# A nanobody against a Swt1-like HEPN domain

The target is a Swt1-like HEPN domain-containing protein from Anaerobacillus, possibly one domain of a larger chain.

Target sequence: MNEKELEYMKSAYGMLYEIEVKLDRMIVANLTKKYGYTWLLQRYETKTALHTRISYFVRYPNTLPHFTEDQIKLLYKLPNIRNKIAHAVLIDESEYKQIEKCYRLVKRQPIRKRERKSLIS

Starting nanobody (VHH): QVQLVESGGGLVQPGGSLRLSCAASGFTFSDAILNWYRQVPGQGLEWVTSIFRKGKKYYADSVKGRFTVSRDNPKSTVSLQMNSLKPEDTGVYYCMADAEPDFPKEHWGQGTQVTVSS

Here is the predicted structure of the unmutated complex.
């Protein structure tokens, strides 16, 4: 792997890292608010696989910030790309662009899910 | 005790089909997310597909259109229909259950070998 390819792979990994961190923060913040900290500690591990983090957004669609079905499908492309990077397998341009697309998608999400306005005030 | 037992693996020629099955016990099957993974030589574990308790299905790009996951809750069984098999589908296929809150850890089967070779 030459210097240019190394920088390319480091850039891809950096975006994946930031995606994982933000998904984790979204899960922790919103599930703690909804169910309490003790409940969360019994069920969620911060060193869990990326696939598992994504699954929470399918499991708790009314508690976590919303991703559309197409956006969930996009996110599910990442675990196997991440696995390739972890084994030093050079990813292609399409895989890199997929990471970039997911990075922008996740970066735009709020950490806390927006609450519906109460009719009581 | 949680148990997951895969079956249906074997040797098949390219273009062929296999149906894998995973029989589960020891947890509330209808509440679980069921997953198929495969051990790919040189690349570690690869996620293949997930099926959620309400029937939503997600597939890795490499298998979409060729593989179909299904679940039979009364029989506590998750299945993987694999069509148009390619040599790159060769590997050990694992069933994994991610049980709902009462079972907070991943439960893995022992794996079943699939070999696609002429």
């Amino acid at each position: 792997m030459n210097e240019k390819e190394l920088e390319y792979m480091k850039s891809a990994y950096g975006m994946l890292y930031e995606i994982e961190v933000k998904l984790d923060r979204m899960i922790v913040a919103n599930l703690t608010k909804k169910y309490g900290y003790t409940w969360l500690l019994q069920r969620y591990e911060t060193k869990t696989a990326l696939h598992t983090r994504i699954s929470y957004f399918v499991r708790y669609p009314n508690t976590l910030p919303h991703f559309t079905e197409d956006q969930i499908k996009l996110l599910y492309k990442l675990p196997n790309i991440r696995n390739k990077i972890a084994h030093a397998v050079l990813i292609d341009e399409s895989e890199y662009k997929q990471i970039e697309k997911c990075y922008r998608l996740v970066k735009r999400q709020p950490i806390r899910k927006r609450e519906r306005k109460s009719l009581i005030s | 005790q949680v148990q997951l037992v895969e079956s249906g693996g074997g040797l098949v020629q390219p273009g062929g089909s296999l149906r894998l099955s995973c029989a589960a016990s020891g947890f509330t099957f209808s509440d679980a997310i069921l997953n198929w993974y495969r051990q790919v030589p040189g690349q570690g574990l690869e996620w293949v597909t997930s099926i959620f308790r309400k029937g939503k299905k997600y597939y890795a790009d490499s298998v979409k259109g060729r593989f179909t996951v299904s679940r039979d809750n009364p029989k506590s069984t998750v299945s993987l229909q694999m069509n148009s098999l390619k040599p790159e589908d060769t590997g050990v296929y694992y069933c994994m259950a991610d049980a709902e809150p009462d079972f907070p850890k991943e439960h893995w089967g022992q794996g079943t070998q699939v070999t696609v070779s002429s």

Residues are numbered sequentially along each chain, not by an antibody scheme. All structures and effects described here are computational predictions for the interface, not measurements.

The starting design sits on a largely helical surface. In its framework, Y37 hydrogen-bonds to target H51, W47 rests against target H51 and Y76, and D61 pairs with target K77. In CDR2, S50 also hydrogen-bonds to H51, F52 lies on target S55 and V58, K56 pairs with target E69, and Y58 lies across the same helix. I33 of CDR1 touches target R59. From CDR3, D98 forms a salt bridge with R59, P104 meets target R43, and E106 hydrogen-bonds to target T52.

Mutations are all in the binder. Each design is compared with the working design, the best so far.

## CDR2 and the far end of CDR3

Y58R is expected to reduce affinity sharply. The binder's tyrosine packs against target V58, E69, I72, K73 and Y76 and donates a hydrogen bond to E69. With arginine, no reliable pose emerges. Arginine could in principle pair with E69, but it probably cannot replace a flat ring on this partly hydrophobic patch.

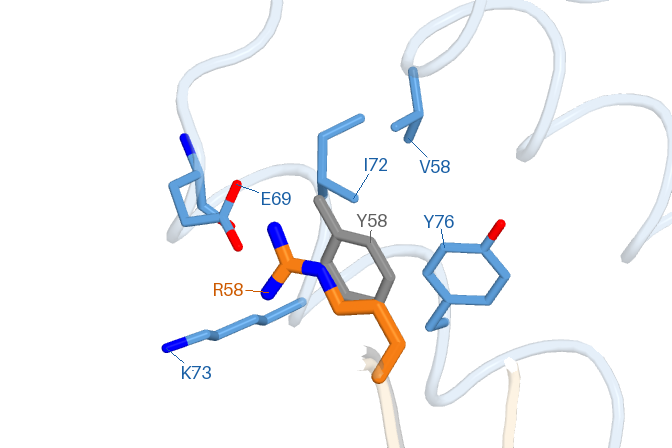
Y58R overlaid on the earlier pose beside target V58, E69, I72, K73 and Y76, with the old side chain gray, the new one orange and target residues blue. In every panel, a dashed line is a polar contact in that particular model; the text goes by what most predictions agree on, which may be fewer bonds.

For P104G/K105I, the expectation is reduced affinity. Glycine only grazes target R43, where proline sat snugly, and isoleucine brushes target E45, where lysine had no stable contact. Binder D98 also loses its salt bridge to target R59. That loss may explain the decline, but it cannot be assigned to either mutation.

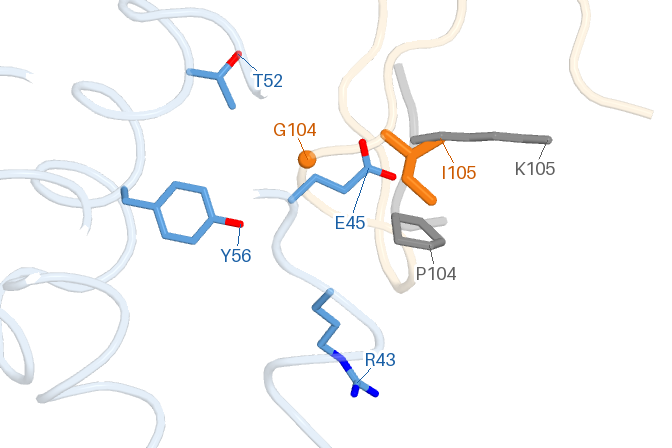
P104G/K105I near target R43, E45, T52 and Y56, with the old binder overlaid on the new pose.

A large drop in affinity is expected from Y58V/P104N. No dependable pose remains to show what replaces the tyrosine's contacts or the proline's packing on target R43. Valine is hydrophobic, but it is short and has no hydroxyl for target E69, so it is a plausible cause.

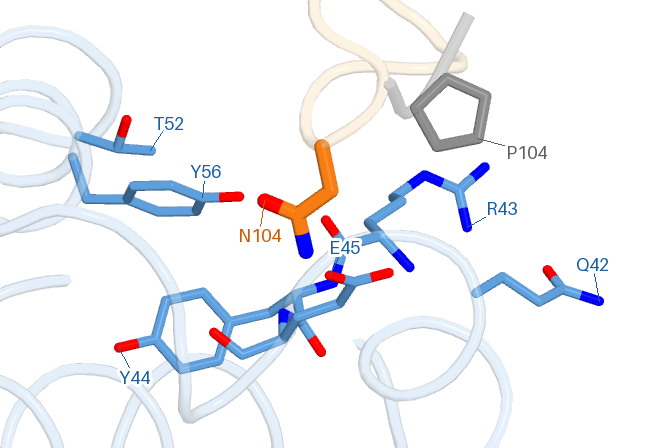
P104N overlaid on the earlier pose near target Q42, R43, Y44 and E45.

Y58I/D98T is expected to reduce affinity greatly, and its placement is also uncertain. Isoleucine lacks the ring and hydroxyl of the binder's tyrosine, while threonine lacks the charge that paired with target R59. Either loss could matter.

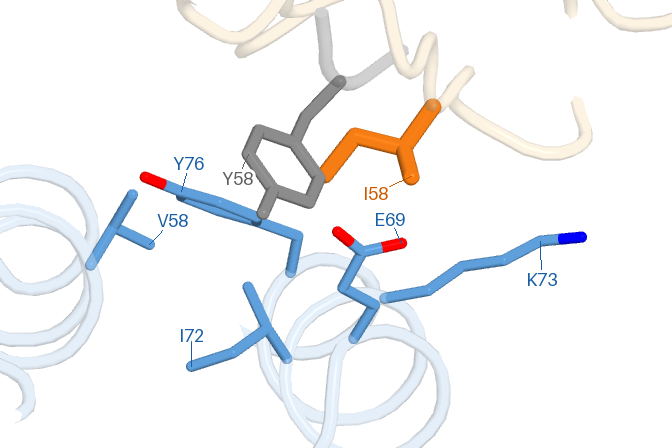
Y58I beside target V58, E69, I72, K73 and Y76.

## The loops around target R59

I33S/P104G is expected to enhance affinity and becomes the working design. Both new residues make less contact than the old ones: serine only skims target R59, and glycine skims target R43. Binder F52, however, now packs against R59. Smaller side chains may let the loops and this arginine settle differently, though neither mutation is tested alone.

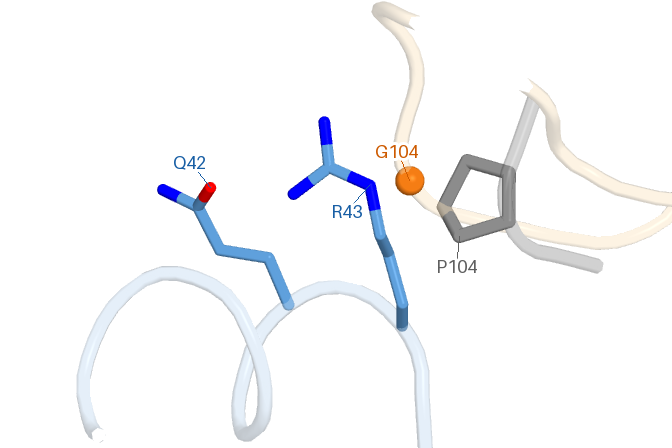
P104G near target Q42 and R43.

With D98W/E100W, affinity is expected to fall. In the working design both acids form salt bridges to target R59, and binder E100 also hydrogen-bonds to target Y60. W98 lies against target H51, T52, S55 and R59, while W100 finds no lasting partner. The added packing apparently does not repay the lost polar interactions.

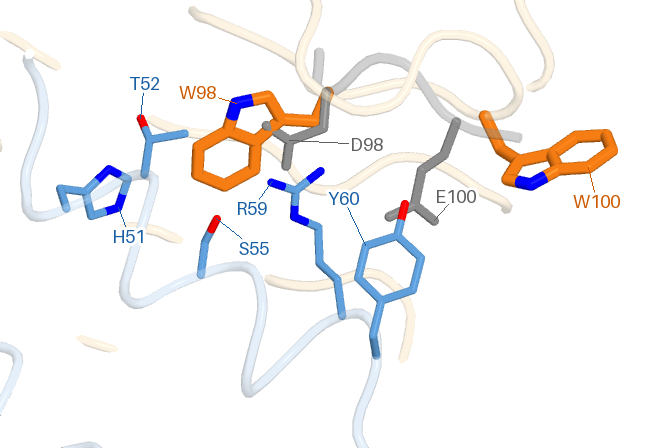
D98W/E100W near target H51, T52, S55, R59 and Y60.

Y58G/G104S is expected to reduce affinity severely. Glycine removes the whole side chain that covered target I72, Y76 and their neighbours, and serine replaces a residue that hardly reached target R43. As with every other replacement of binder Y58, no trustworthy pose results, which points to the tyrosine as the likelier cause.

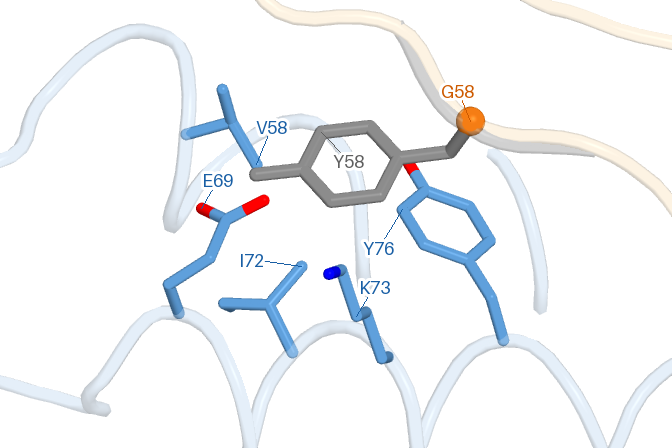
Y58G overlaid on the earlier pose beside target V58, E69, I72, K73 and Y76.

Enhanced affinity is expected from D98E, which is carried forward. Glutamate keeps the salt bridge to target R59, and binder D102 gains one to target R43. The extra methylene may let CDR3 hold the first arginine while shifting toward the second.

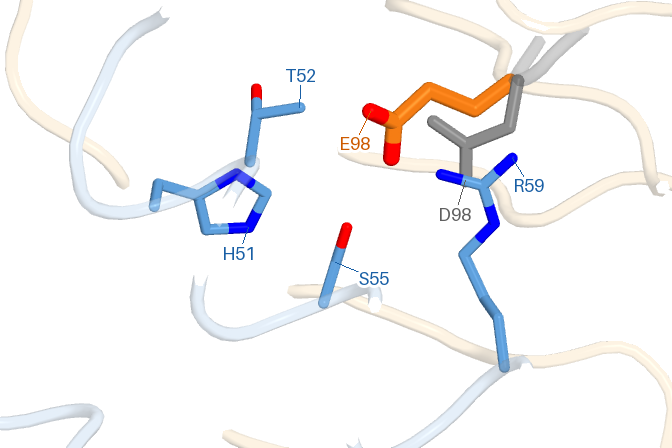
D98E near target H51, T52, S55 and R59.

## CDR3 opposite target W39 and R43

F103P/K105I is expected to reduce affinity. Proline rests on target Y56, whereas phenylalanine only grazed target R43 and R59. Neither residue at binder position 105 holds a contact. Farther away, binder W47 loses its packing on target H51, suggesting that a change in the loop can disturb the framework's fit.

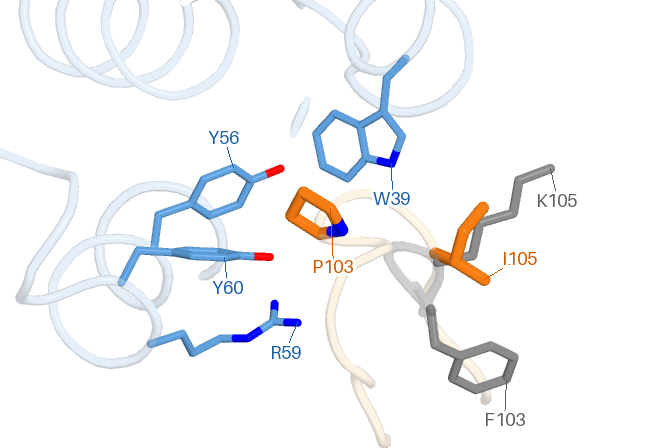
F103P/K105I near target W39, Y56, R59 and Y60, with the old binder overlaid on the new pose.

F103P alone also lowers the expected affinity. Position 103 gains a backbone hydrogen bond to target R43, but the bonds from binder Q43 to target N83 and from binder E106 to target T52 disappear. Proline restricts the backbone, and in this loop sequence the local gain seems not to cover the losses.

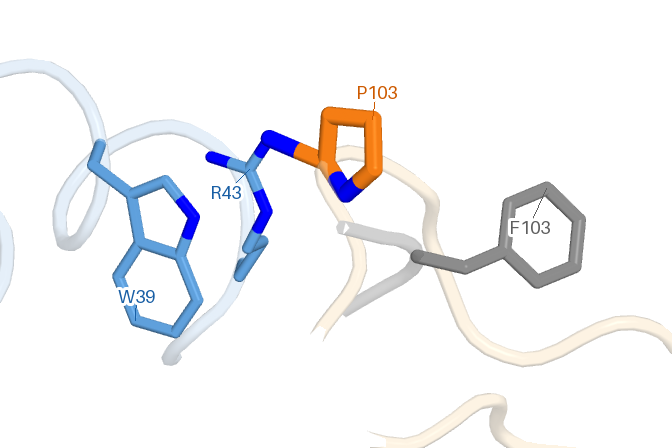
F103P near target W39 and R43, with the old binder overlaid on the new pose.

Reduced affinity is the expectation for D102E. The aspartate's salt bridge to target R43 is lost, glutamate finds no stable partner, and binder Q43 loses its backbone bond to target N83. The charge is unchanged, so side-chain length probably matters here.

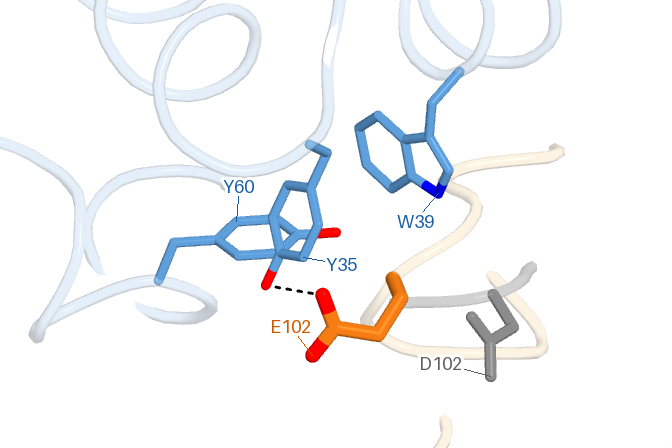
D102E near target Y35, W39 and Y60, with the old binder overlaid on the new pose.

Combined as D102E/F103P, the two mutations are still expected to reduce affinity. Glutamate again misses target R43, and proline only brushes target R43 and Y60. The bond from binder Q43 to target N83 is absent too, with no firm contact at either mutated position to compensate.

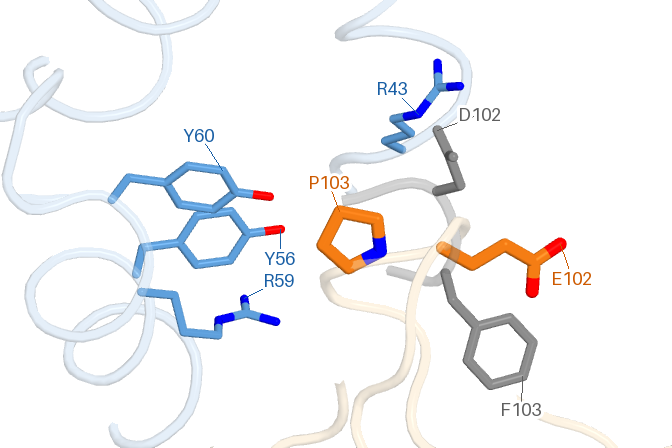
D102E/F103P near target R43, Y56, R59 and Y60, with the old binder overlaid on the new pose.

S50L/D102N is expected to reduce affinity substantially. Leucine trades the serine's hydrogen bond to target H51 for packing on target Y76. Asparagine is about the size of aspartate but neutral, and its contact with target R43 is faint. Both mutations give up a polar interaction, and their shares of the loss cannot be separated.

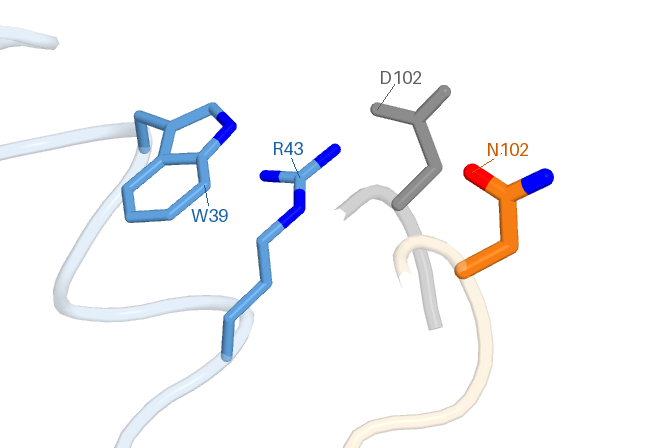
D102N near target W39 and R43.

P101R/F103P is expected to enhance affinity and becomes the working design. Position 101 gives up a backbone hydrogen bond to target R43, and the arginine only lightly touches target W39 and Y60. P103, however, now nestles against target W39, R43 and Y56, and binder E100 gains a backbone bond to Y60. The gain comes despite lost bonds from binder Q43, W47 and E106 to target N83, N80 and T52, respectively.

Since F103P alone is unfavorable, removing the proline at 101 may free the loop to seat the one at 103. P101R is not tested alone, so this remains an inference.

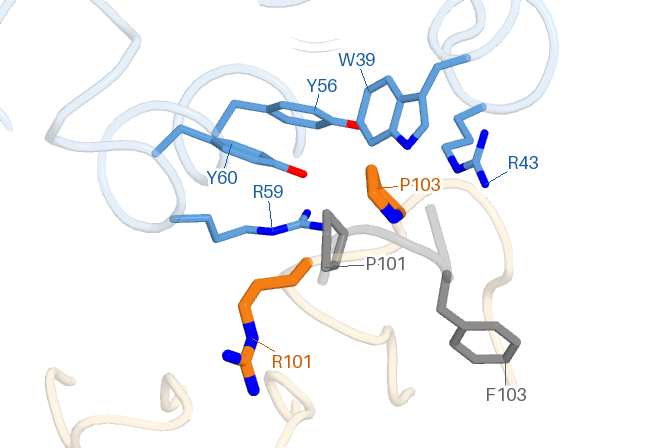
P101R/F103P near target W39, R43, Y56, R59 and Y60.

## CDR1 and the middle of CDR3

Expected affinity falls steeply with S33A/D102E. Neither serine nor alanine at binder position 33 holds a contact, while glutamate abandons target R43 and merely grazes target Y60. Binder E46 gains packing on target N80, and the W47 and E106 hydrogen bonds return, but these evidently do not compensate. The lost salt bridge matches the earlier D102E designs.

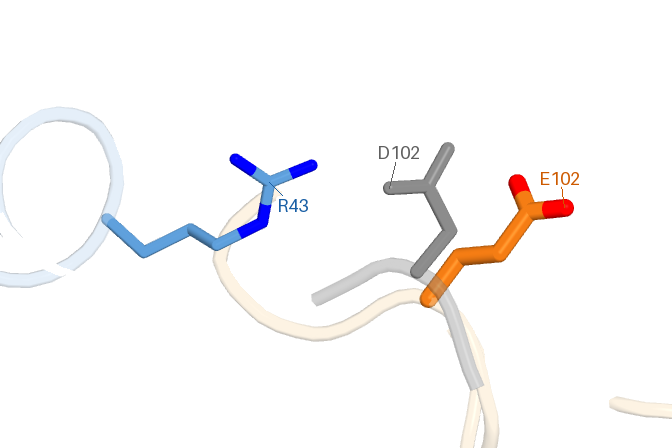
D102E near target R43.

L34M/K105I is expected to reduce affinity by a wide margin. Neither position has a stable contact with the target before or after, so the contacts do not explain the result. Residue 34 usually points into the nanobody's core, making an indirect effect on loop shape possible.

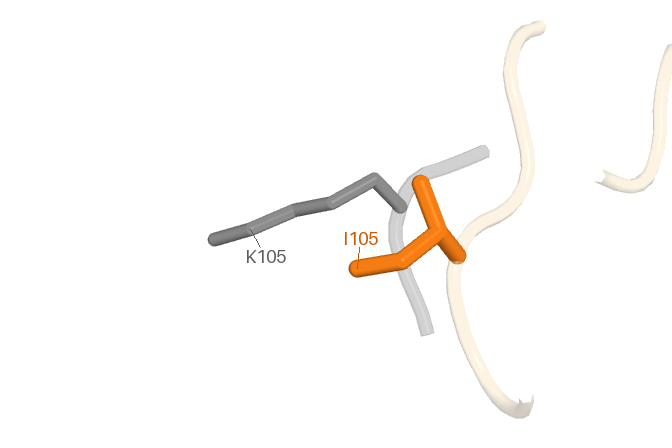
K105I, with no target residue close enough to be drawn.

D102K is expected to reduce affinity. The salt bridge to target R43 gives way to a glancing contact with target Y60. Lysine is longer than aspartate and carries the same charge as the arginine, so it is poorly suited to that partner.

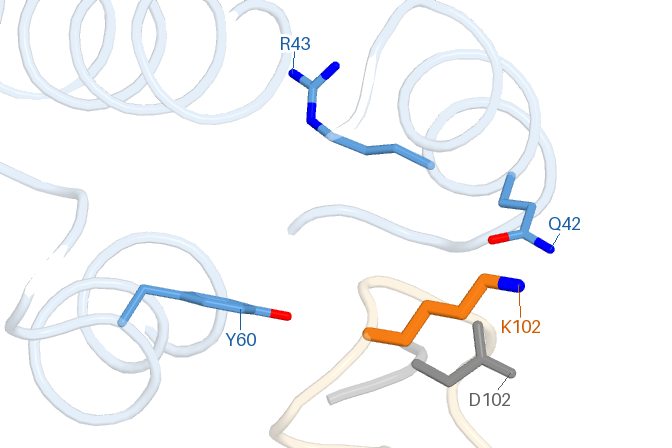
D102K near target Q42, R43 and Y60.

For P103M/G104W, a loss of affinity is expected. Methionine lies against target Q42 and R43 but gives up the proline's packing on target W39 and Y56. Tryptophan finds no steady partner, and binder D102 loses its salt bridge to R43. Replacing proline and glycine together probably changes the turn that positions the aspartate.

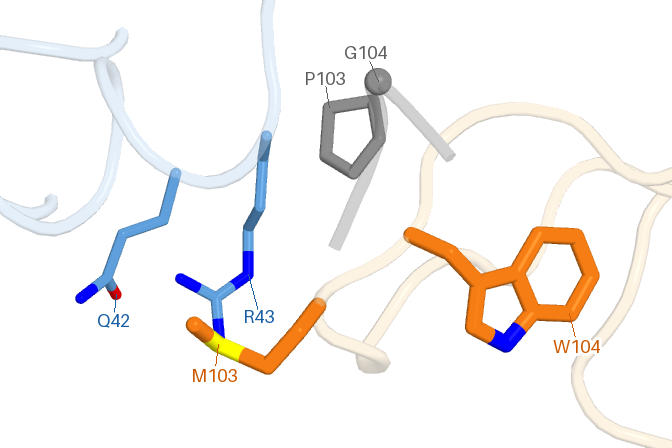
P103M/G104W near target Q42 and R43, with the old binder overlaid on the new pose.

## The whole interface

The best design is I33S/D98E/P101R/F103P/P104G. It is expected to enhance affinity greatly over the start, and its interface is predicted with confidence.

Final sequence: QVQLVESGGGLVQPGGSLRLSCAASGFTFSDASLNWYRQVPGQGLEWVTSIFRKGKKYYADSVKGRFTVSRDNPKSTVSLQMNSLKPEDTGVYYCMAEAERDPGKEHWGQGTQVTVSS

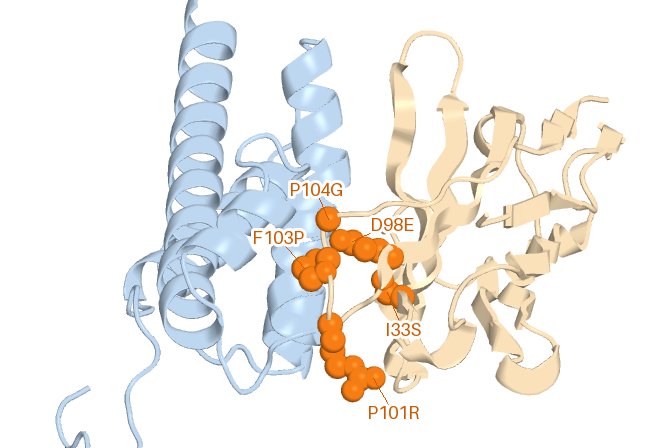
The final complex, with the target pale blue, the binder pale orange and side chains that differ from the start as orange spheres.

The predictions favor a tyrosine at binder position 58, with its ring across target V58, I72, K73 and Y76 and its hydroxyl on target E69. Around it, the aromatic binder residues Y37, W47 and F52 cover target H51, Y76, S55, V58 and R59. Binder K56 and D61 supply opposite charges for target E69 and K77. Binder K64 lies close to the like-charged K77, a possible liability that remains untested.

In CDR3, the predictions favor acids of particular lengths: glutamate at 98 for target R59 and aspartate at 102 for target R43. The backbone of binder A99 and E100 also holds R59, with E100 reaching target Y60. Proline at 103 fits against target W39, R43 and Y56 when accompanied by P101R, and the favored design has small residues at 33 and 104.

The predictions argue against replacing binder Y58, lengthening D102 or changing its charge, and trading the CDR3 acids for bulky aromatics. Every design containing K105I also fares worse, although that mutation is never tested alone.